# Designing a helical minibinder for Bardet-Biedl syndrome 4

Our target is the Bardet-Biedl syndrome 4 protein, and our binder is a 64-residue minibinder with two helices.

Target sequence: LAWCIYYSWFLSFQVSSSPAATEPTKPRPKKAPELPLLERKNWLIYLLYVRRDYEECKAVIKEQLQESQGLCEYAVYVQALIFRLEGKIQESLELFQTCSILNPRSADNLKQVARSLFLLGKHKAAIEVYNEAAKLDEKDWEIS

Starting design: QSREDLEEAIRYLRFMRRTLRRLVRFLRAQPGSARIRSEIAFNSARLRGVKKKLREVEAELRAQ

The predicted pose of the binder on its target:
Amino acid sequence: LAWCIYYSWFLSFQVSSSPAATEPTKPRPKKAPELPLLERKNWLIYLLYVRRDYEECKAVIKEQLQESQGLCEYAVYVQALIFRLEGKIQESLELFQTCSILNPRSADNLKQVARSLFLLGKHKAAIEVYNEAAKLDEKDWEIS
Amino acid sequence: QSREDLEEAIRYLRFMRRTLRRLVRFLRAQPGSARIRSEIAFNSARLRGVKKKLREVEAELRAQ
């Protein structure tokens, strides 16, 4: 409960240059900040994931995370999806939490955190995080 | 209870602090641009906020 309140406080920060914070629950690469060191392999990771070539996808993810010091949101996100497919729910949760810190404007990252919490049986926390994700969607609607 | 909630909040705030410090350090090492400066400013402000909130929660836990 308390950490969800503190988390919500930080979600209220906005950079005015971030109007395109929508997005799909699909693993398609987002229109991300133009940080080439963090983004250059996103489409390769996407293609491998969609083709269900998970071992090669993990290999490319490993390379990208080594080069980006673990700060590439997309690679972390897809690794979290793969962990969930493998039944490694706690590991997946930790990576989705990292995504939400790296990109606080994404309701999708919070929905993935909430889904992971629900799968771990932490239903109260999951509901709190879903409510925070809904606030991001509502705030985006109010802006537009 | 309240104590367990505060301890969980502290663990998460410390995780946020560590992650944001790494991100700000990484961004400062990149070639300068308007986008990089904007990301540094945004995440530096978040980091300051996390540090402040962490101190507040730690103080609240000690008052228990």
């Amino acid at each position: 409960l308390a950490w969800c309140i503190y988390y919500s406080w930080f979600l209220s920060f906005q950079v005015s240059s971030s109007p395109a914070a929508t997005e799909p629950t699909k693993p398609r690469p987002k229109k991300a900040p133009e940080l080439p060191l963090l983004e250059r392999k996103n489409w390769l990771i996407y293609l491998l994931y969609v083709r269900r070539d998970y071992e090669e996808c993990k290999a490319v993810i490993k390379e990208q995370l080594q080069e980006s010091q673990g700060l590439c949101e997309y690679a972390v996100y897809v690794q979290a999806l793969i962990f969930r497919l493998e039944g490694k729910i706690q590991e997946s949760l930790e990576l989705f939490q990292t995504c939400s810190i790296l990109n606080p404007r994404s309701a999708d990252n919070l929905k993935q955190v909430a889904r992971s919490l629900f799968l771990l049986g932490k239903h109260k926390a999951a509901i709190e995080v879903y409510n925070e994700a809904a606030k991001l969607d509502e705030k985006d609607w109010e802006i537009s | 209870q309240s104590r367990e909630d505060l301890e969980e909040a502290i663990r998460y705030l410390r995780f946020m602090r560590r992650t944001l410090r790494r991100l700000v350090r990484f961004l400062r090492a990149q070639p300068g641009s308007a986008r990089i400066r904007s990301e540094i400013a945004f995440n530096s402000a978040r980091l300051r906020g996390v540090k402040k909130k962490l101190r507040e929660v730690e103080a609240e836990l000690r008052a228990q």

The binder's first helix lies across target Ile101, touching it with Phe15, Met16, Thr19 and Leu20. On one side, binder Tyr12 meets target Gln97. On the other, binder Arg22 hydrogen-bonds to the backbone of target Gln69, and binder Phe26 rests against target Leu38, Ser68 and Leu71. From the second helix, Phe42 covers target Pro104 and Arg105, while Arg46 hydrogen-bonds to the backbone of target Ile101.

All structures and binding effects here are computed, and none has been tested by experiment. Every edit is made in the binder, and each step is compared with the best design so far.

## 1. p.Leu23Arg

Binder Leu23, on the first helix, grazes target Leu71 and Leu102. The p.Leu23Arg variant, modelled in complex with the target, is seemingly a far weaker binder.

The arginine lies against both leucines, and binder Phe42 loses touch with target Arg105. A charge is probably costly beside hydrocarbon side chains that cannot pair with it. Leu23 stays.

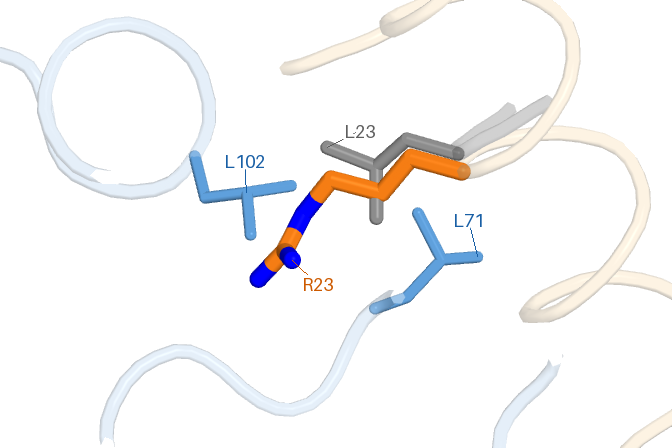
The p.Leu23Arg site with target Leu71 and Leu102, showing the old side chain in gray, the new one in orange and target residues in blue. The close-ups each come from a single predicted structure, whose polar contacts are dashed; the description keeps to bonds found in a majority of the models.

## 2. p.Leu27Tyr, p.Val50Trp and p.Lys53Leu

Binder Leu27, on the first helix, brushes target Leu35, while Val50 and Lys53, on the second, make no lasting contact. Introduce these edits and what you get is a steep decline in predicted binding.

The variant cannot be placed reliably on the target. Two new aromatic rings may be too much bulk, but we cannot single out an edit. All three are dropped.

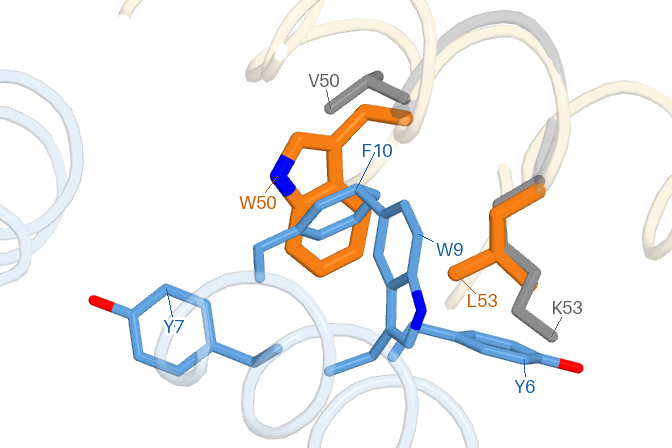
The p.Val50Trp and p.Lys53Leu edits, overlaid on the earlier pose, with target Tyr6, Tyr7, Trp9 and Phe10.

## 3. p.Arg22Trp

Binder Arg22 donates a hydrogen bond to the backbone of target Gln69, in a loop. Against the target, p.Arg22Trp makes for a worse binder in the model.

The tryptophan only skims target Gln69 and Leu71, and the hydrogen bond is gone. A rigid ring may fit this loop less well than a long, flexible side chain. We keep Arg22.

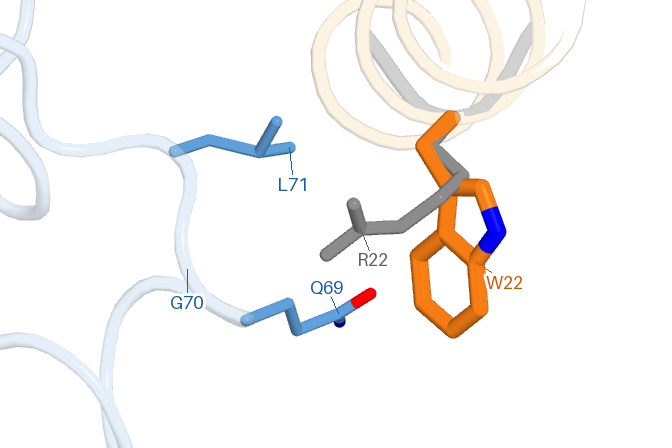
The p.Arg22Trp site with target Gln69, Gly70 and Leu71.

## 4. p.Arg22Tyr, p.Leu23Pro and p.Phe42Ile

These binder residues meet, respectively, the backbone of target Gln69, the edges of Leu71 and Leu102, and Pro104 with Arg105. The binder with all three edits is predicted to underperform the best design so far by a wide margin.

No dependable binding arrangement emerges. Proline is a natural suspect, since it lacks the backbone NH that a helix needs, but its effect is not isolated. The set is discarded.

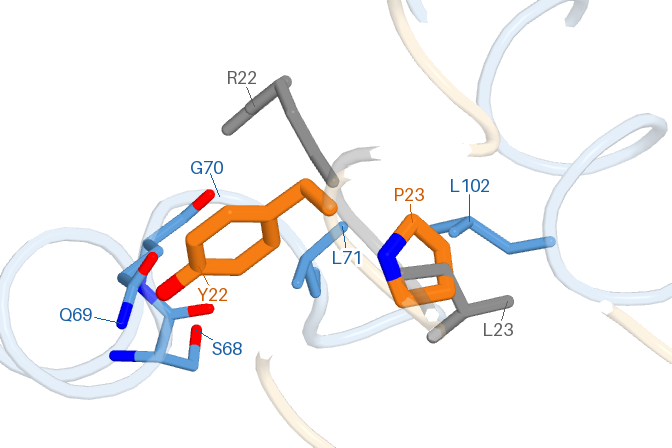
The p.Arg22Tyr and p.Leu23Pro edits, overlaid on the earlier pose, with target Ser68, Gln69, Gly70, Leu71 and Leu102.

## 5. p.Tyr12Phe

Binder Tyr12 leans on target Gln97, and this edit removes its hydroxyl. The modelled p.Tyr12Phe variant is seemingly no different as a binder.

The ring now meets target Tyr7 instead, which suggests that the hydroxyl adds little. The starting design stands.

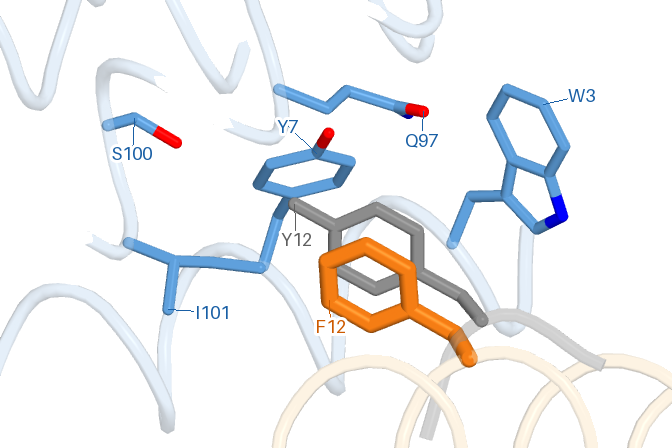
The p.Tyr12Phe site with target Trp3, Tyr7, Gln97, Ser100 and Ile101.

## 6. p.Val50Tyr

Binder Val50 sits on the second helix without a persistent target partner. Introduce p.Tyr in its place and you get a large decline in predicted binding.

The tyrosine finds no partner either, but the binder shifts, bringing its Arg35 close to the like-charged target Arg28. Bulk here may disturb how the binder seats itself, which would also fit the tryptophan of step 2. Val50 remains.

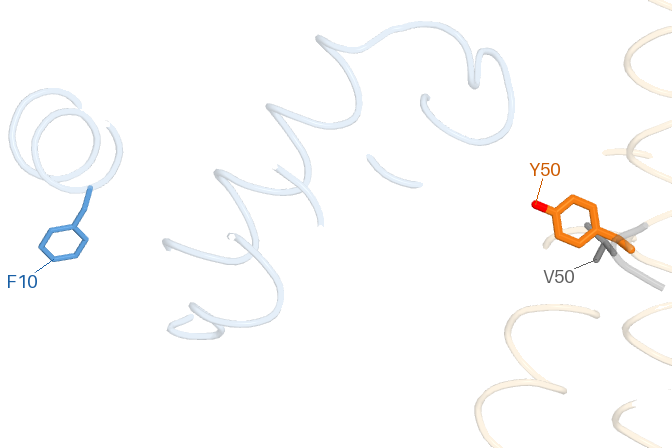
The p.Val50Tyr site with target Phe10.

## 7. p.Leu6Asp

Binder Leu6, early in the first helix, has no regular contact with the target. In the model, p.Leu6Asp makes for an essentially unchanged binder.

The aspartate likewise stays clear of the target, presumably leaving its charge in water. The edit is not carried forward.

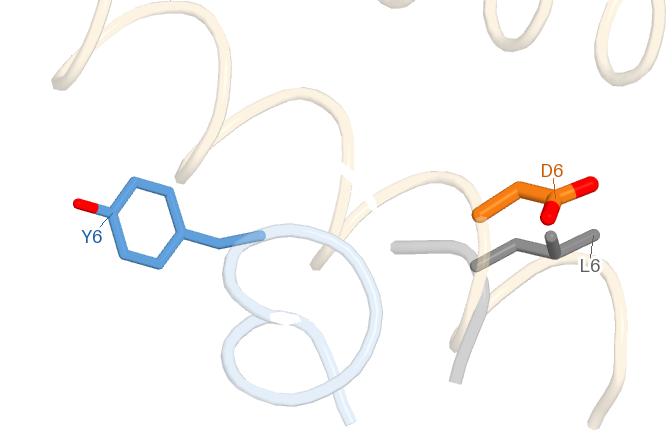
The p.Leu6Asp site with target Tyr6.

## 8. p.Met16Leu

Binder Met16 is among the side chains surrounding target Ile101. The binder with p.Met16Leu is expected to underperform the best design so far.

Leucine still touches Ile101, and binder Phe26 adds a contact with target Gln69, so the contacts do not explain the loss. Perhaps unbranched methionine follows the surface more closely. We retain it.

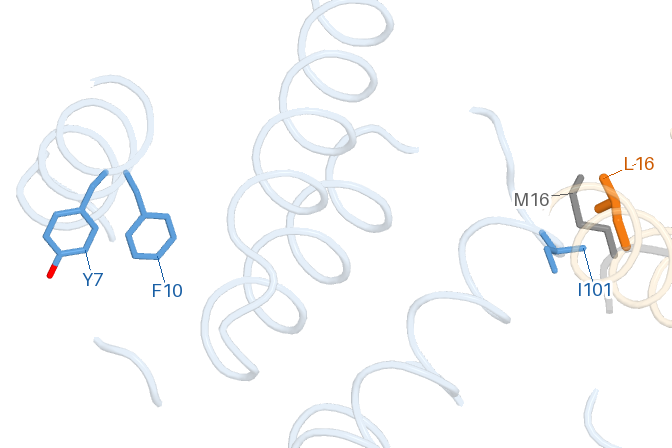
The p.Met16Leu site with target Tyr7, Phe10 and Ile101.

## 9. p.Tyr12Phe, p.Thr19Val and p.Phe42Tyr

Binder Tyr12 touches target Gln97, Thr19 touches Ile101, and Phe42 covers Pro104 and Arg105. Modelled with the target, this triple variant seems about as strong a binder as the best design so far.

Phe12 meets target Trp3 and Tyr7, Val19 reaches Leu102 as well as Ile101, and Tyr42 holds only Arg105. Binder Arg22 loses its hydrogen bond. Gains and losses may cancel, or each may be small. None of the edits is kept.

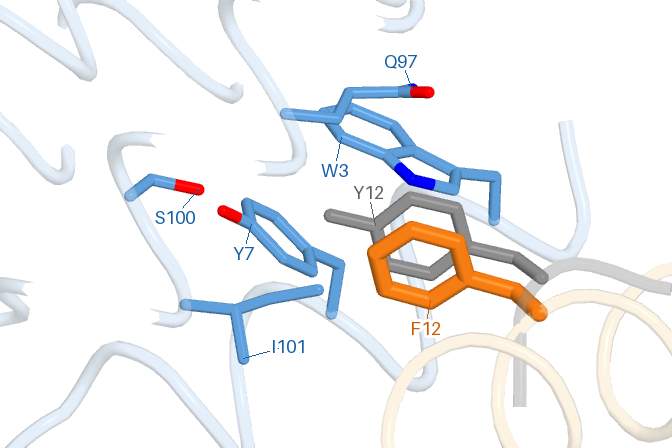
The p.Tyr12Phe edit of the triple variant, with target Trp3, Tyr7, Gln97, Ser100 and Ile101.

## 10. p.Thr19Phe

Binder Thr19 is a small, polar side chain resting on target Ile101. Introduce p.Thr19Phe and predicted binding falls sharply.

The ring touches target Leu71, Thr98, Ile101 and Leu102, while binder Tyr12 leaves target Gln97. It is probably too large and nudges the helix out of position, so a wider reach need not mean a better fit. The edit is set aside.

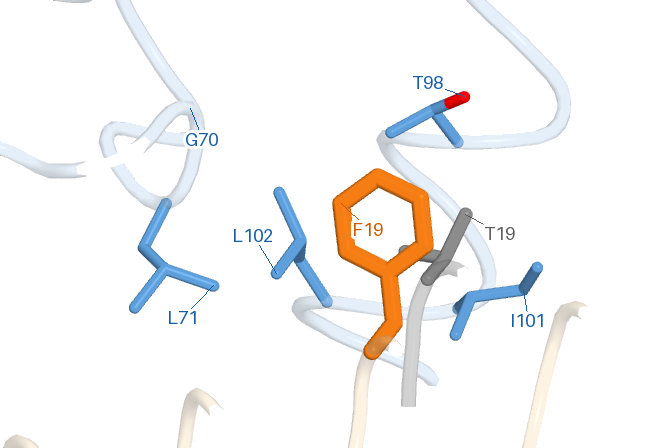
The p.Thr19Phe site with target Gly70, Leu71, Thr98, Ile101 and Leu102.

## 11. p.Phe26Tyr, p.Phe42Leu and p.Glu60Asn

Binder Phe26 lies against target Leu38, Ser68 and Leu71, Phe42 against Pro104 and Arg105, and Glu60 has no stable partner. Together, the edits make for a worse predicted binder.

Tyr26 keeps the same neighbours and Asn60 remains free, but Leu42 moves to target Gln14. Binder Arg46 loses its backbone hydrogen bond, and Tyr12 loses target Gln97. This rearrangement may be the cost, though we cannot assign it to one edit. The starting design stays.

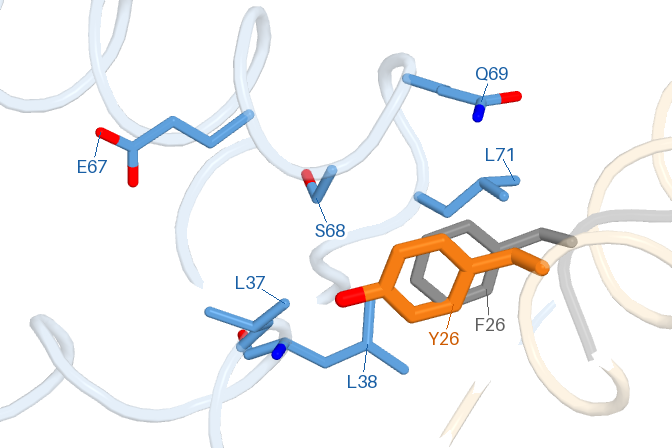
The p.Phe26Tyr edit with target Leu37, Leu38, Glu67, Ser68, Gln69 and Leu71.

## 12. p.Thr19Ile

We return to binder Thr19 and its contact with target Ile101. The binder with p.Thr19Ile is predicted to outbind the best design so far.

Isoleucine nestles against target Thr98, Ile101 and Leu102. It seems to fill a nonpolar space that phenylalanine overfills and that the shorter valine may only partly occupy. Binder Arg22 loses its hydrogen bond, so that bond appears dispensable and is unlikely to explain step 3 alone. We carry p.Thr19Ile forward.

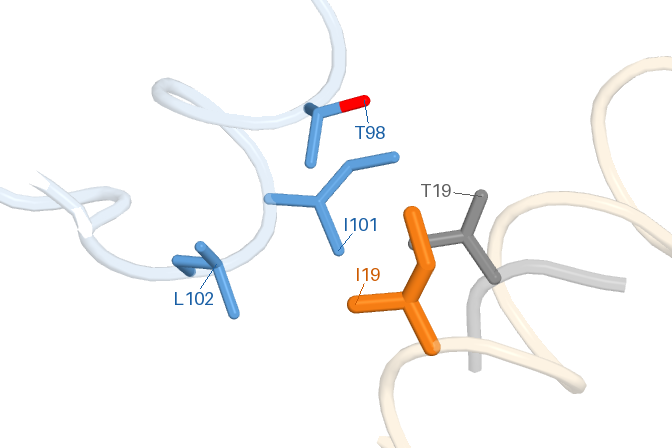
The p.Thr19Ile site with target Thr98, Ile101 and Leu102.

## 13. p.Tyr12Phe

With Ile19 in place, binder Tyr12 touches target Trp3, Tyr7 and Gln97. The modelled p.Tyr12Phe variant seems to bind about as well as its parent.

Phenylalanine keeps both aromatic neighbours and lets go of Gln97. Again the hydroxyl looks unimportant, and the best design so far is unchanged.

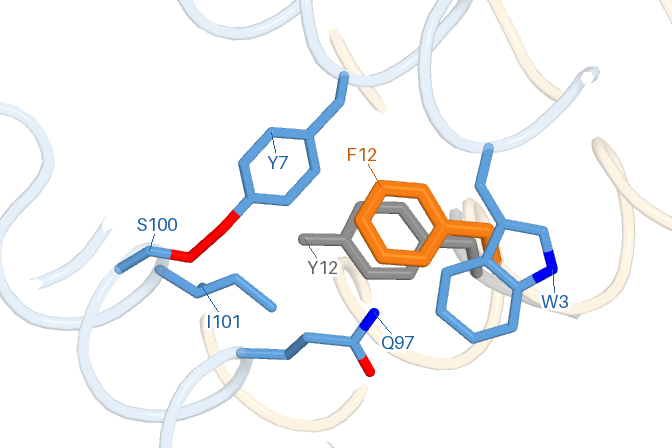
The p.Tyr12Phe site in the Ile19 design, with target Trp3, Tyr7, Gln97, Ser100 and Ile101.

## 14. p.Phe42Lys

Binder Phe42 still covers target Pro104 and Arg105. Introduce p.Phe42Lys and the model gives a decline in binding.

The lysine makes no lasting contact, the binder shifts, and a salt bridge between binder Glu39 and target Arg105 breaks. Repulsion between the lysine and Arg105 is a plausible cause. Phe42 stays.

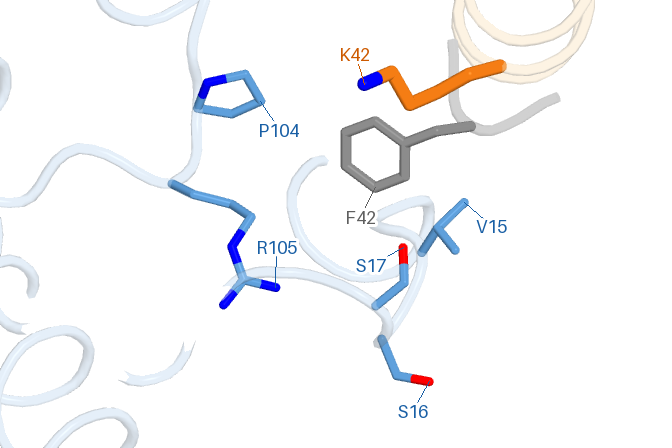
The p.Phe42Lys site with target Val15, Ser16, Ser17, Pro104 and Arg105.

## 15. p.Tyr12Phe, p.Leu13Tyr and p.Phe15Leu

On the binder's first helix, Tyr12 meets target Trp3, Tyr7 and Gln97, Leu13 has no steady partner, and Phe15 touches Thr98 and Ile101. Against the target, this combination makes for a better predicted binder.

Phe12 now touches only Gln97 and Leu15 only Ile101, while Tyr13 stays off the target. These sparser contacts do not explain the gain. Since p.Tyr12Phe alone changes little, the other edits probably contribute, but neither is tested separately. All three are carried forward.

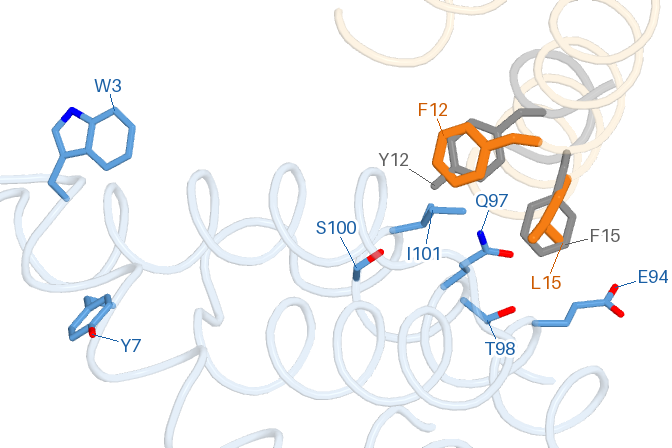
The p.Tyr12Phe and p.Phe15Leu edits with target Trp3, Tyr7, Glu94, Gln97, Thr98, Ser100 and Ile101.

## 16. p.Phe42Gln

In the updated design, binder Phe42 remains against target Pro104 and Arg105. The binder with p.Phe42Gln roughly matches the best design so far in predicted binding.

Glutamine makes no persistent contact, but binder Arg18 gains a salt bridge with target Glu94, Leu15 also meets Glu94, and Leu23 settles against target Leu71. These gains may offset the lost ring. Tolerance of a neutral side chain also fits charge being the trouble with lysine, although the backgrounds differ. The edit is not adopted.

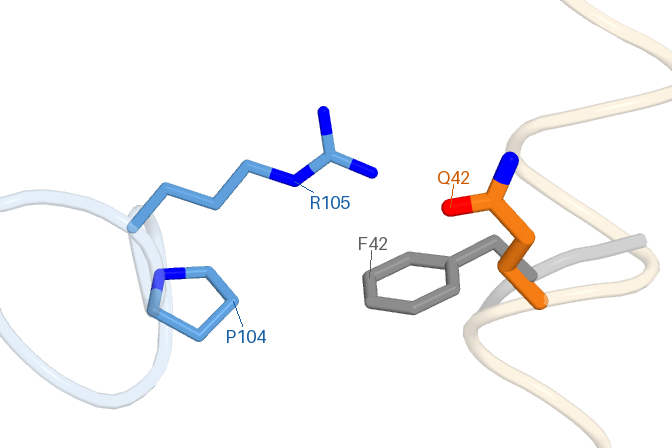
The p.Phe42Gln site with target Pro104 and Arg105.

## What the target wants from a binder

The best design overall comes from step 15 and carries p.Tyr12Phe, p.Leu13Tyr, p.Phe15Leu and p.Thr19Ile. It is predicted to bind far better than the start, with a confidently modelled interface.

Final design: QSREDLEEAIRFYRLMRRILRRLVRFLRAQPGSARIRSEIAFNSARLRGVKKKLREVEAELRAQ

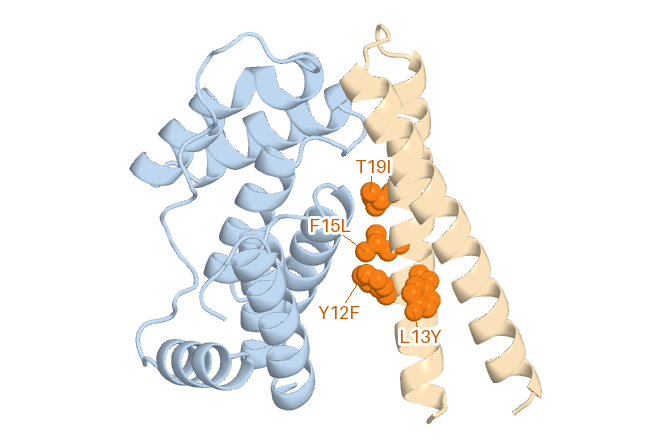
The whole final complex, with the target in pale blue, the binder in pale orange and side chains that differ from the start as orange spheres.

The predictions favor a nonpolar cluster around target Ile101, formed by binder Leu15, Met16, Ile19 and Leu20. Position 19 does best with a medium-sized, branched side chain that also reaches target Thr98 and Leu102, and position 16 prefers methionine to leucine.

Around this centre, the favored design rests Phe26 on target Leu35, Leu37, Leu38 and Leu71, and Arg22 on Leu71. Binder Arg46 hydrogen-bonds to the backbone of target Ile101, and binder Glu8 pairs with target Lys122. Position 12 accepts either tyrosine or phenylalanine, and position 42, beside target Pro104 and Arg105, accepts phenylalanine or glutamine.

The predictions argue against positive charge at binder positions 23 and 42, and against large rings at 19, 22 and 50. Proline within the first helix is also best avoided, although that advice rests mainly on general chemistry.